Designing a nanobody against Stage III sporulation protein AG

The target is Stage III sporulation protein AG, from Clostridia: MVAGLPVTRKNSKTAEDQNAEKTRLESRLEELLSNVEGVGEVEVIIMTGDEGNTENFSISGNNEVTGVLVAAQGAGSAVTVQNIQQAIMALFQIDANKIRIMKMK

The starting nanobody, numbered sequentially along its chain: EVQLVESGGGLVQAGGSLGLSCSASGLIYSPLTMGWYRQAPGKQREFVARINLVGKIDYADTVKGRFTISRDNAKNTVYLQMNSLKPEDTAVYYCSSDDIFANEYWGQGTLVTVSS

Predicted starting complex, target first:
């Protein structure tokens, strides 16, 4: 327990807290995707809190996912791109148009 | 609210088979990992099997070759097929799940009794 800290964090998270949560999300998604056949090396950027995506799921705080960018070595293969896309859609329950998958150089 | 509900437990003779299932409801996000743990009387809860969203599977050594885990991602349901059952497999089997944000959920457990 951190004694004496105000409870103002209940209404919004600090930028440091949000960045740490985002980084953990990105790391877990990268780990998952690295196990998808054909992906190879992968880097992920997850976007949260975007106004354009709030209508797509129930909000319980500031950690809603509104977009996902993926750069993967294997993203030259349509099958690999489809597999990555389907995993992200199932995991975050977002439409394919919120997911951008690009070949990593 | 998130609820994990196990089914399929019961009494079975040694050498027999039993299938367990677990359905998750009330989830905001699809489960990243779903799995099974078990707890025999007087013992600590132990890992049995887990499967992640893309099908990566881990088993405890004590059940490899006898138990098979699978999941239906569309139904958020995980299954455990238990074959060649032994009396030492007698336990309460608990379903577990986590999401990408590391929230953990547990079921109430289902009893499996293997008689010799």
């Amino acid at each position: 327990m951190v004694a004496g800290l105000p409870v103002t964090r209940k209404n919004s998270k600090t930028a440091e807290d949000q960045n740490a949560e985002k980084t953990r999300l990105e790391s877990r998604l990268e780990e998952l995707l690295s196990n998808v056949e054909g992906v190879g090396e992968v880097e992920v950027i997850i976007m949260t809190g975007d106004e354009g995506n709030t209508e797509n799921f129930s909000i319980s705080g500031n950690n809603e996912v509104t977009g996902v960018l993926v750069a993967a070595q294997g993203a030259g293969s349509a099958v690999t791109v489809q597999n990555i896309q389907q995993a992200i859609m199932a995991l975050f329950q977002i439409d394919a148009n919120k997911i951008r998958i690009m070949k990593m150089k | 609210e998130v609820q994990l509900v196990e089914s399929g437990g019961g009494l079975v003779q040694a050498g027999g088979s039993l299938g367990l299932s677990c359905s998750a409801s009330g989830l905001i996000y699809s489960p990243l990992t779903m799995g099974w743990y078990r707890q025999a009387p007087g013992k600590q809860r132990e890992f049995v099997a887990r499967i992640n969203l893309v099908g990566k599977i881990d088993y405890a050594d004590t059940v490899k070759g006898r138990f098979t885990i699978s999941r239906d991602n569309a139904k958020n349901t995980v299954y455990l097929q238990m074959n060649s059952l032994k009396p030492e497999d007698t336990a309460v089997y608990y379903c577990s799940s986590d999401d990408i944000f590391a929230n953990e959920y547990w079921g109430q457990g289902t009893l499996v009794t293997v008689s010799s």

All structures and binding outcomes here are computed, and none has been measured.

1. Q: What do I28Y and Y29F do in the nanobody's first binding loop, CDR1? I28 grazes target S60 and Q93, while Y29 rests on target F92. A: The candidate is predicted to bind worse than the start, and its pose is uncertain. A second aromatic ring may crowd the loop, but the mutations cannot be judged separately.

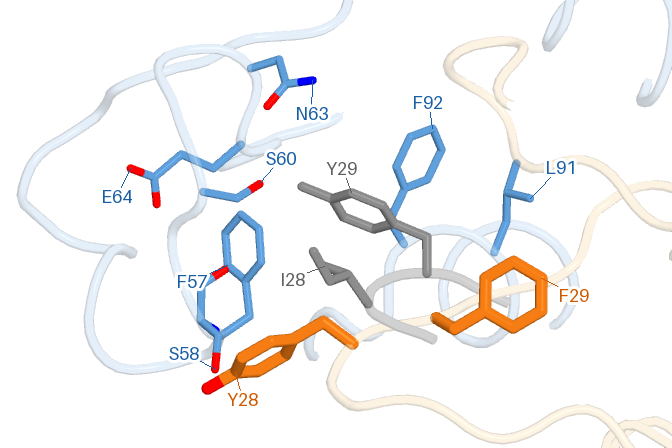
Y29F and I28Y overlaid on the starting pose, with old side chains in gray, new ones in orange and target residues, including S60, L91 and F92, in blue. Only one of the repeated predictions is pictured each time, with dashes for its possible hydrogen bonds; some don't hold up in repeat predictions, and the text doesn't count them.

2. Q: What about I28V and Y29V, at the same two positions? A: This pair is predicted to bind better and becomes the working design. V28 only skims target N62 and Q93, but V29 meets L91, F92 and Q93, and binder F101 gains contact with target I59. Compact valine may nestle closer than tyrosine, though either mutation could contribute.

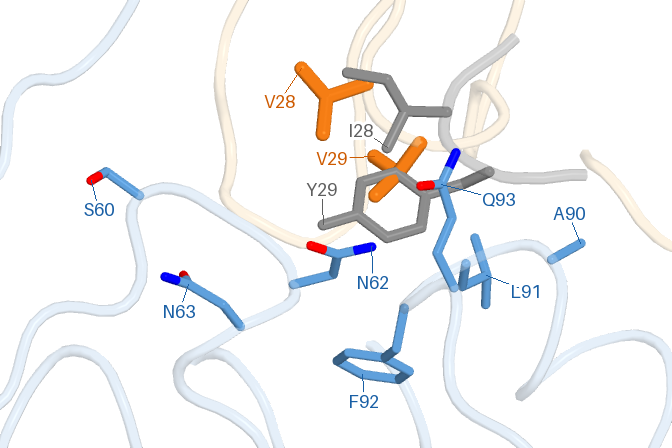
Y29V and I28V near target N62, L91, F92 and Q93.

3. Q: How do S30V and F101L fare together? S30 lies against target A90, joined by a backbone-to-backbone hydrogen bond. F101, in CDR3, touches target L25, I59, G61 and F92. A: The candidate is predicted to bind far worse, with no reliable pose. Valine may crowd the close backbone approach, and leucine offers less surface than phenylalanine. Either could be responsible.

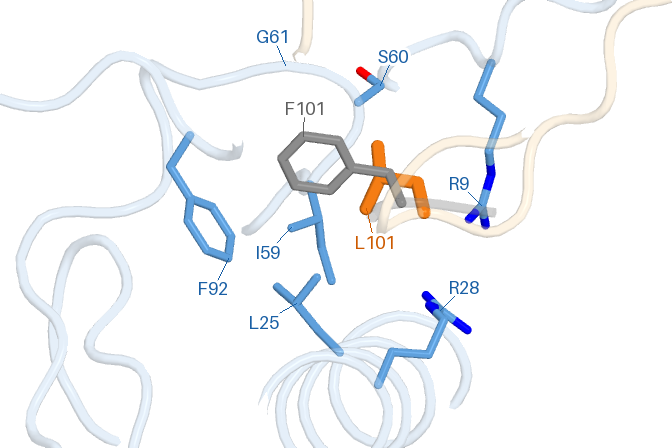
F101L overlaid on the working design's pose, near target L25, I59, G61 and F92.

4. Q: What happens with I100V? This CDR3 isoleucine sits among target L25, R28, L29, L91 and F92, and its backbone hydrogen-bonds to R28. A: Although it removes just one carbon, the mutation is predicted to make binding much worse, and the placement becomes uncertain. Isoleucine's full length probably matters for filling this hydrophobic hollow between helices.

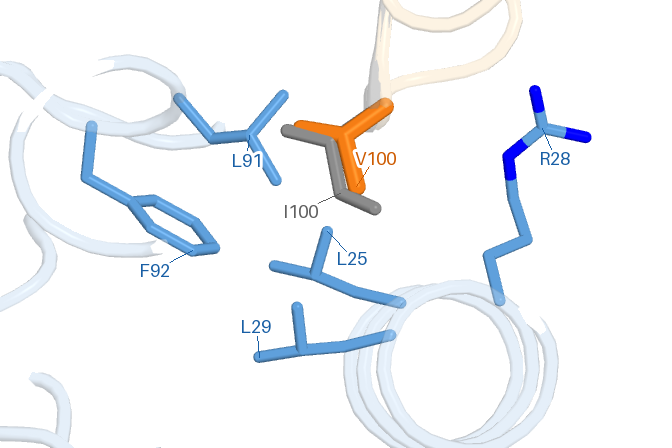
I100V among target L25, R28, L29, L91 and F92.

5. Q: And V29L, where the CDR1 valine contacts target L91, F92 and Q93? A: It is predicted to bind far worse. The pose moves, and the new leucine keeps only F92. Binder L32 loses target L91, and binder F101 loses target I59 and G61. The longer side chain seems to push the nanobody out of position, disturbing contacts beyond its own.

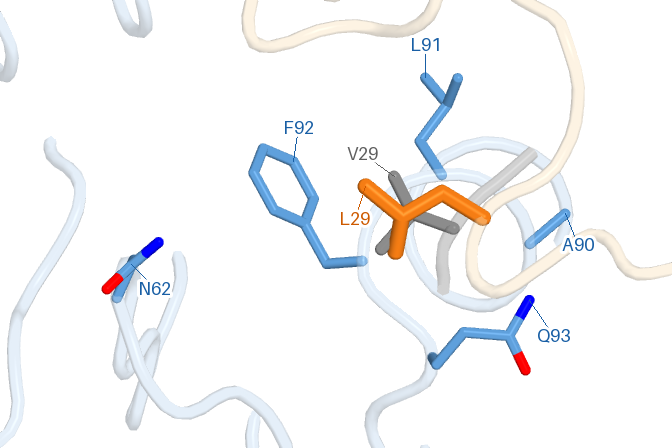
V29L beside target L91, F92 and Q93.

6. Q: What is the effect of L32I? The binder's L32, in CDR1, touches the target's own L32 and L91. A: The candidate is expected to bind much worse, and no dependable pose emerges. Isoleucine is as large and oily as leucine but branches nearer the backbone, so the fit here probably depends on shape.

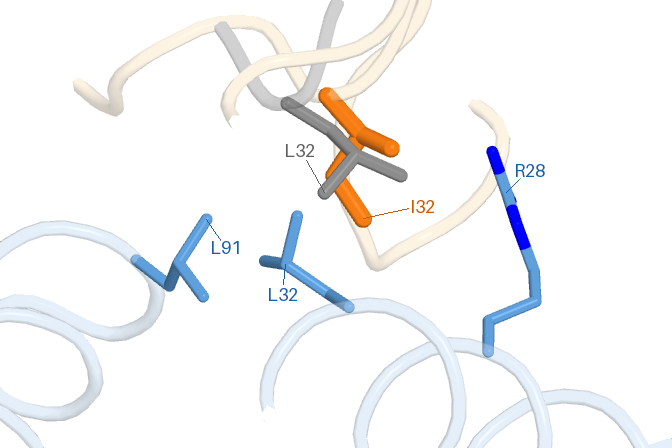
Binder L32I near target R28, L32 and L91.

7. Q: How does I100Q behave in the hollow formed by target L25, R28, L29, L91 and F92? A: It is predicted to bind far worse, with an unresolved pose. Glutamine has the reach, but its amide needs hydrogen-bond partners, which leucine and phenylalanine side chains cannot supply.

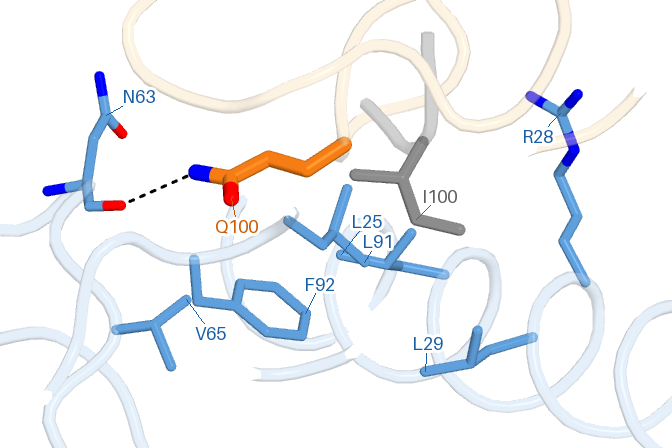
I100Q among target L25, R28, L29, L91 and F92.

8. Q: What does F101Y do, adding a hydroxyl to the ring that touches target L25, I59, G61 and F92? A: Modelled binding gets much worse. The tyrosine keeps L25 and F92 but loses I59 and G61. The hydroxyl may be hard to accommodate against this stretch of the target, though the contacts alone do not explain so large a drop.

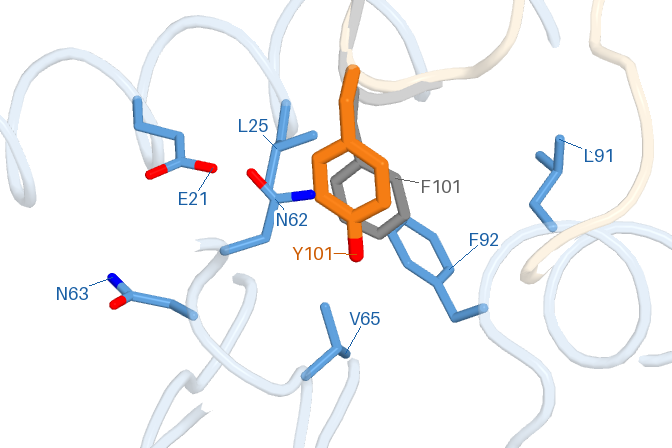
F101Y near target L25, V65 and F92.

9. Q: What comes of pairing L53S with I100E? L53, in CDR2, covers target L32, A87 and L91, while I100 occupies the hollow beside target R28. A: The pair is predicted to bind far worse, without a credible pose. Glutamate could in principle pair with the arginine, but burying its charge is probably costly, and serine gives up hydrophobic surface. Their shares of the loss are unknown.

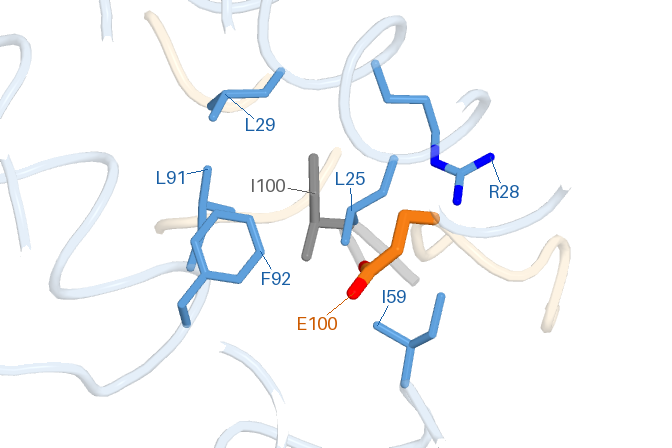
I100E overlaid on the working design's pose, among target L25, R28, L29, L91 and F92.

10. Q: How about I100S, a small polar residue where isoleucine meets target L25, R28, L29, L91 and F92? A: This candidate is predicted to bind much worse, and its position on the target is unclear. Serine could still offer a backbone hydrogen bond to R28, but would likely leave the hollow mostly empty.

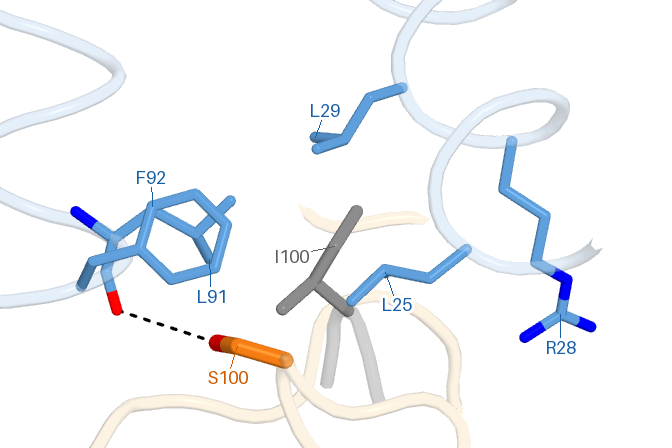
I100S near target L25, R28, L29, L91 and F92.

11. Q: What about I100T in that same hollow, keeping isoleucine's branch next to the backbone? A: Far worse binding is predicted, again with no trustworthy pose. Threonine is both shorter and more polar. Together with valine, glutamine and serine, it suggests that the site needs length and hydrophobicity at once.

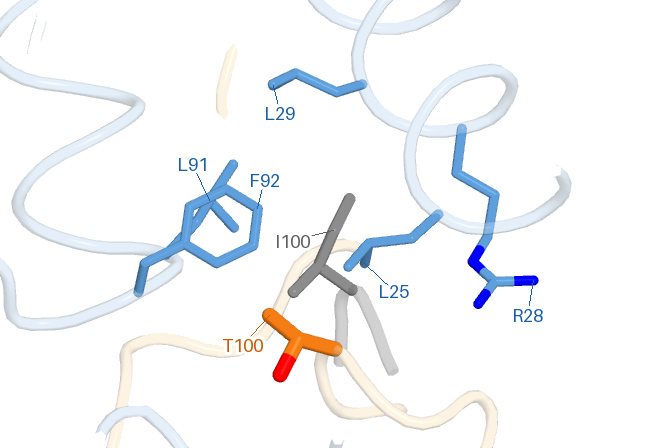
I100T overlaid on the working design's pose, among target L25, R28, L29, L91 and F92.

12. Q: How do S30T and L32Q combine in CDR1? S30 hydrogen-bonds to target A90, and binder L32 lies against target L32 and L91. A: The candidate is predicted to bind far worse and has no settled pose. A polar amide seems ill suited to two leucines, but the threonine may also play a part.

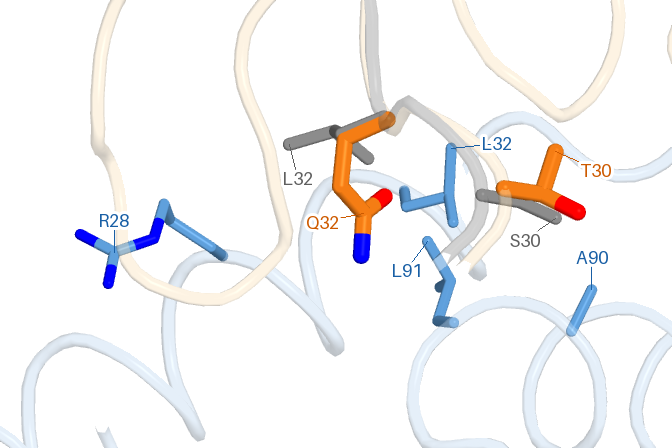
Binder L32Q and S30T overlaid on the working design's pose, near target L32, A90 and L91.

13. Q: What if I100V and F101Y come together? Both original residues touch target L25 and F92, and I100 also reaches R28, L29 and L91. A: The combination is expected to bind much worse, with an uncertain pose. Each mutation alone brings a large predicted loss, and there is no sign that the larger ring compensates for its smaller neighbor.

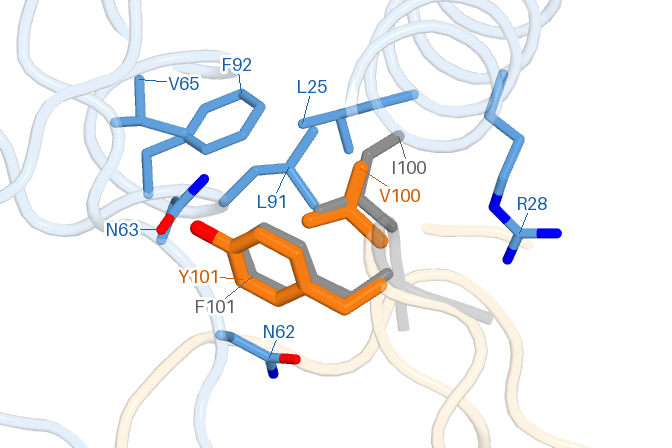
F101Y and I100V near target L25, R28, L91 and F92.

14. Q: What do V28T and F101L give? V28 brushes target N62 and Q93, while F101 contacts target L25, I59, G61 and F92. A: They are predicted to bind worse. In a shifted pose, T28 only grazes Q93, and L101 touches L25, F57 and I59 but no longer F92. Binder I100 gains target F57 and loses L29. Losing the ring may let CDR3 slide, though the threonine's role is not isolated.

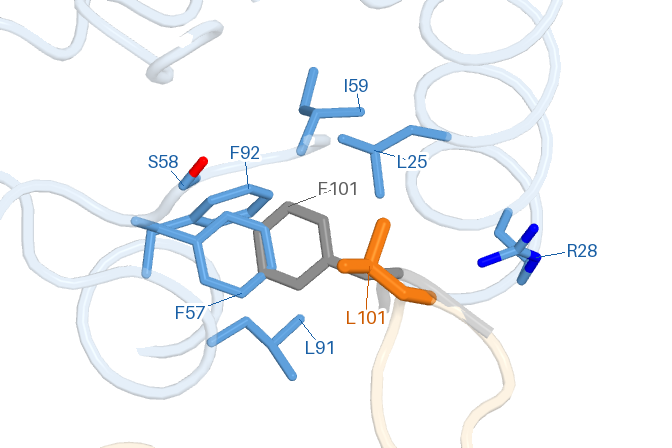
F101L near target L25, F57, I59 and F92.

15. Q: What does S30T do on its own, at the backbone contact with target A90? A: Binding is predicted to be worse. Threonine retains that contact and adds a hydrogen bond to A90's backbone, yet the pose moves and binder F101 loses target G61. The extra methyl may disturb the fit by more than the new bond repays.

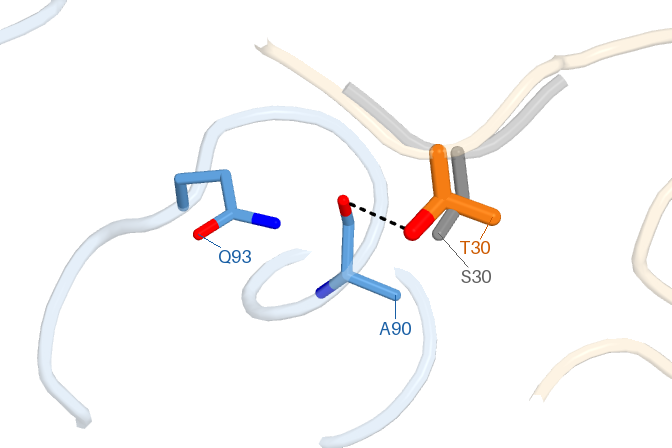
S30T beside target A90 and Q93.

16. Q: How does L53Y fare, where the CDR2 leucine covers target L32, A87 and L91? A: It is predicted to bind better and joins the two valines in the working design. Tyrosine keeps those partners and adds A90, although binder I100 loses target L91 and binder F101 loses target I59. The small alanines probably leave a shallow patch on the helix that a broad ring covers well.

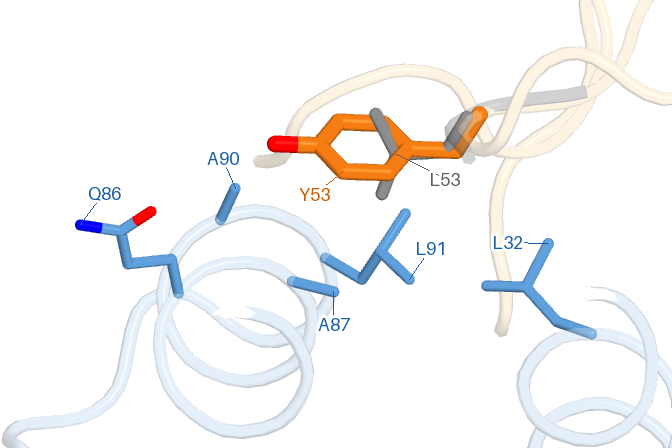
L53Y against target L32, A87, A90 and L91.

17. Q: What about V54Y next door, where valine touches target L32, N35 and V36? A: The candidate is predicted to bind far worse than the new working design, and cannot be placed reliably. This spot, where a target helix gives way to a loop, probably lacks room for a ring.

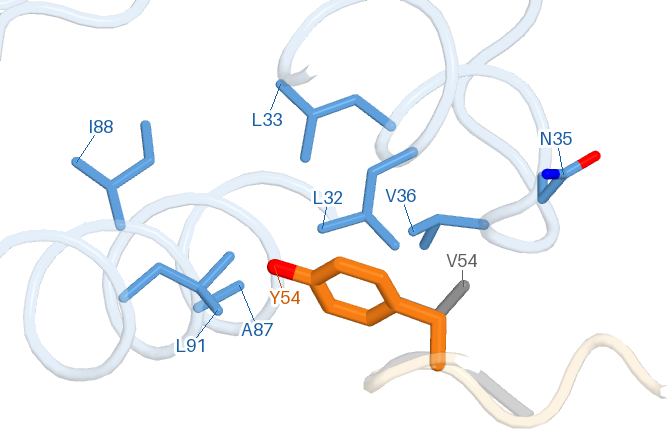
V54Y overlaid on the working design's pose, near target L32, N35 and V36.

18. Q: What follows from Y53D and K56L in CDR2? Y53 spans target L32, A87, A90 and L91, while K56 lies against target N35. A: Much worse binding is predicted, with the pose in doubt. Aspartate would put a charge on a nonpolar patch, and leucine changes the surface offered to N35. Neither mutation is tested alone.

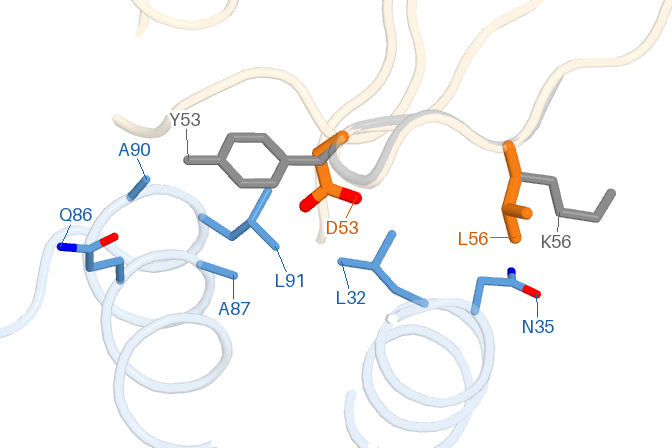
Y53D and K56L overlaid on the working design's pose, near target L32, N35, A87, A90 and L91.

The best design is candidate 16, carrying I28V, Y29V and L53Y. It is predicted to bind far better than the start, and its modelled interface is moderately confident.

Its sequence: EVQLVESGGGLVQAGGSLGLSCSASGLVVSPLTMGWYRQAPGKQREFVARINYVGKIDYADTVKGRFTISRDNAKNTVYLQMNSLKPEDTAVYYCSSDDIFANEYWGQGTLVTVSS

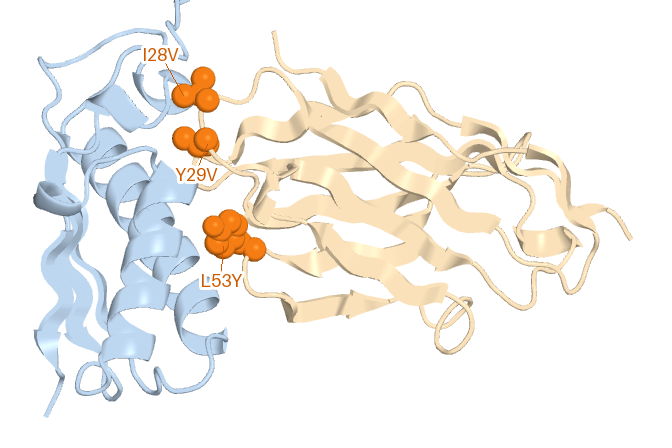
The final complex, with the target in pale blue, the nanobody in pale orange and the side chains that differ from the start as orange spheres.

The predictions favor a binder that closely fits the target's hydrophobic helical surface around L25, L29, L32, L91 and F92. In CDR3, that means isoleucine at 100, touching target R28, L29 and F92 and hydrogen-bonding to R28 through its backbone. Beside it, phenylalanine at 101 meets target L25, V65 and F92.

In CDR1, they favor compact valine at 29 against target L91 and F92, small serine at 30 for the backbone bond to target A90, and leucine at 32 against target L32 and L91. In CDR2, they favor a broad tyrosine at 53 over target L32, A87, A90 and L91, with a small valine at 54. Binder N52 and K56 touch target L32 and N35 respectively, but their preferences remain open.

The predictions argue against shorter or polar side chains at binder position 100, a hydroxyl on the ring at 101, branching next to the backbone at 30 or 32, and extra bulk at 29 or 54. On this target, even a chemically conservative swap can be costly, so shape appears to matter as much as hydrophobicity.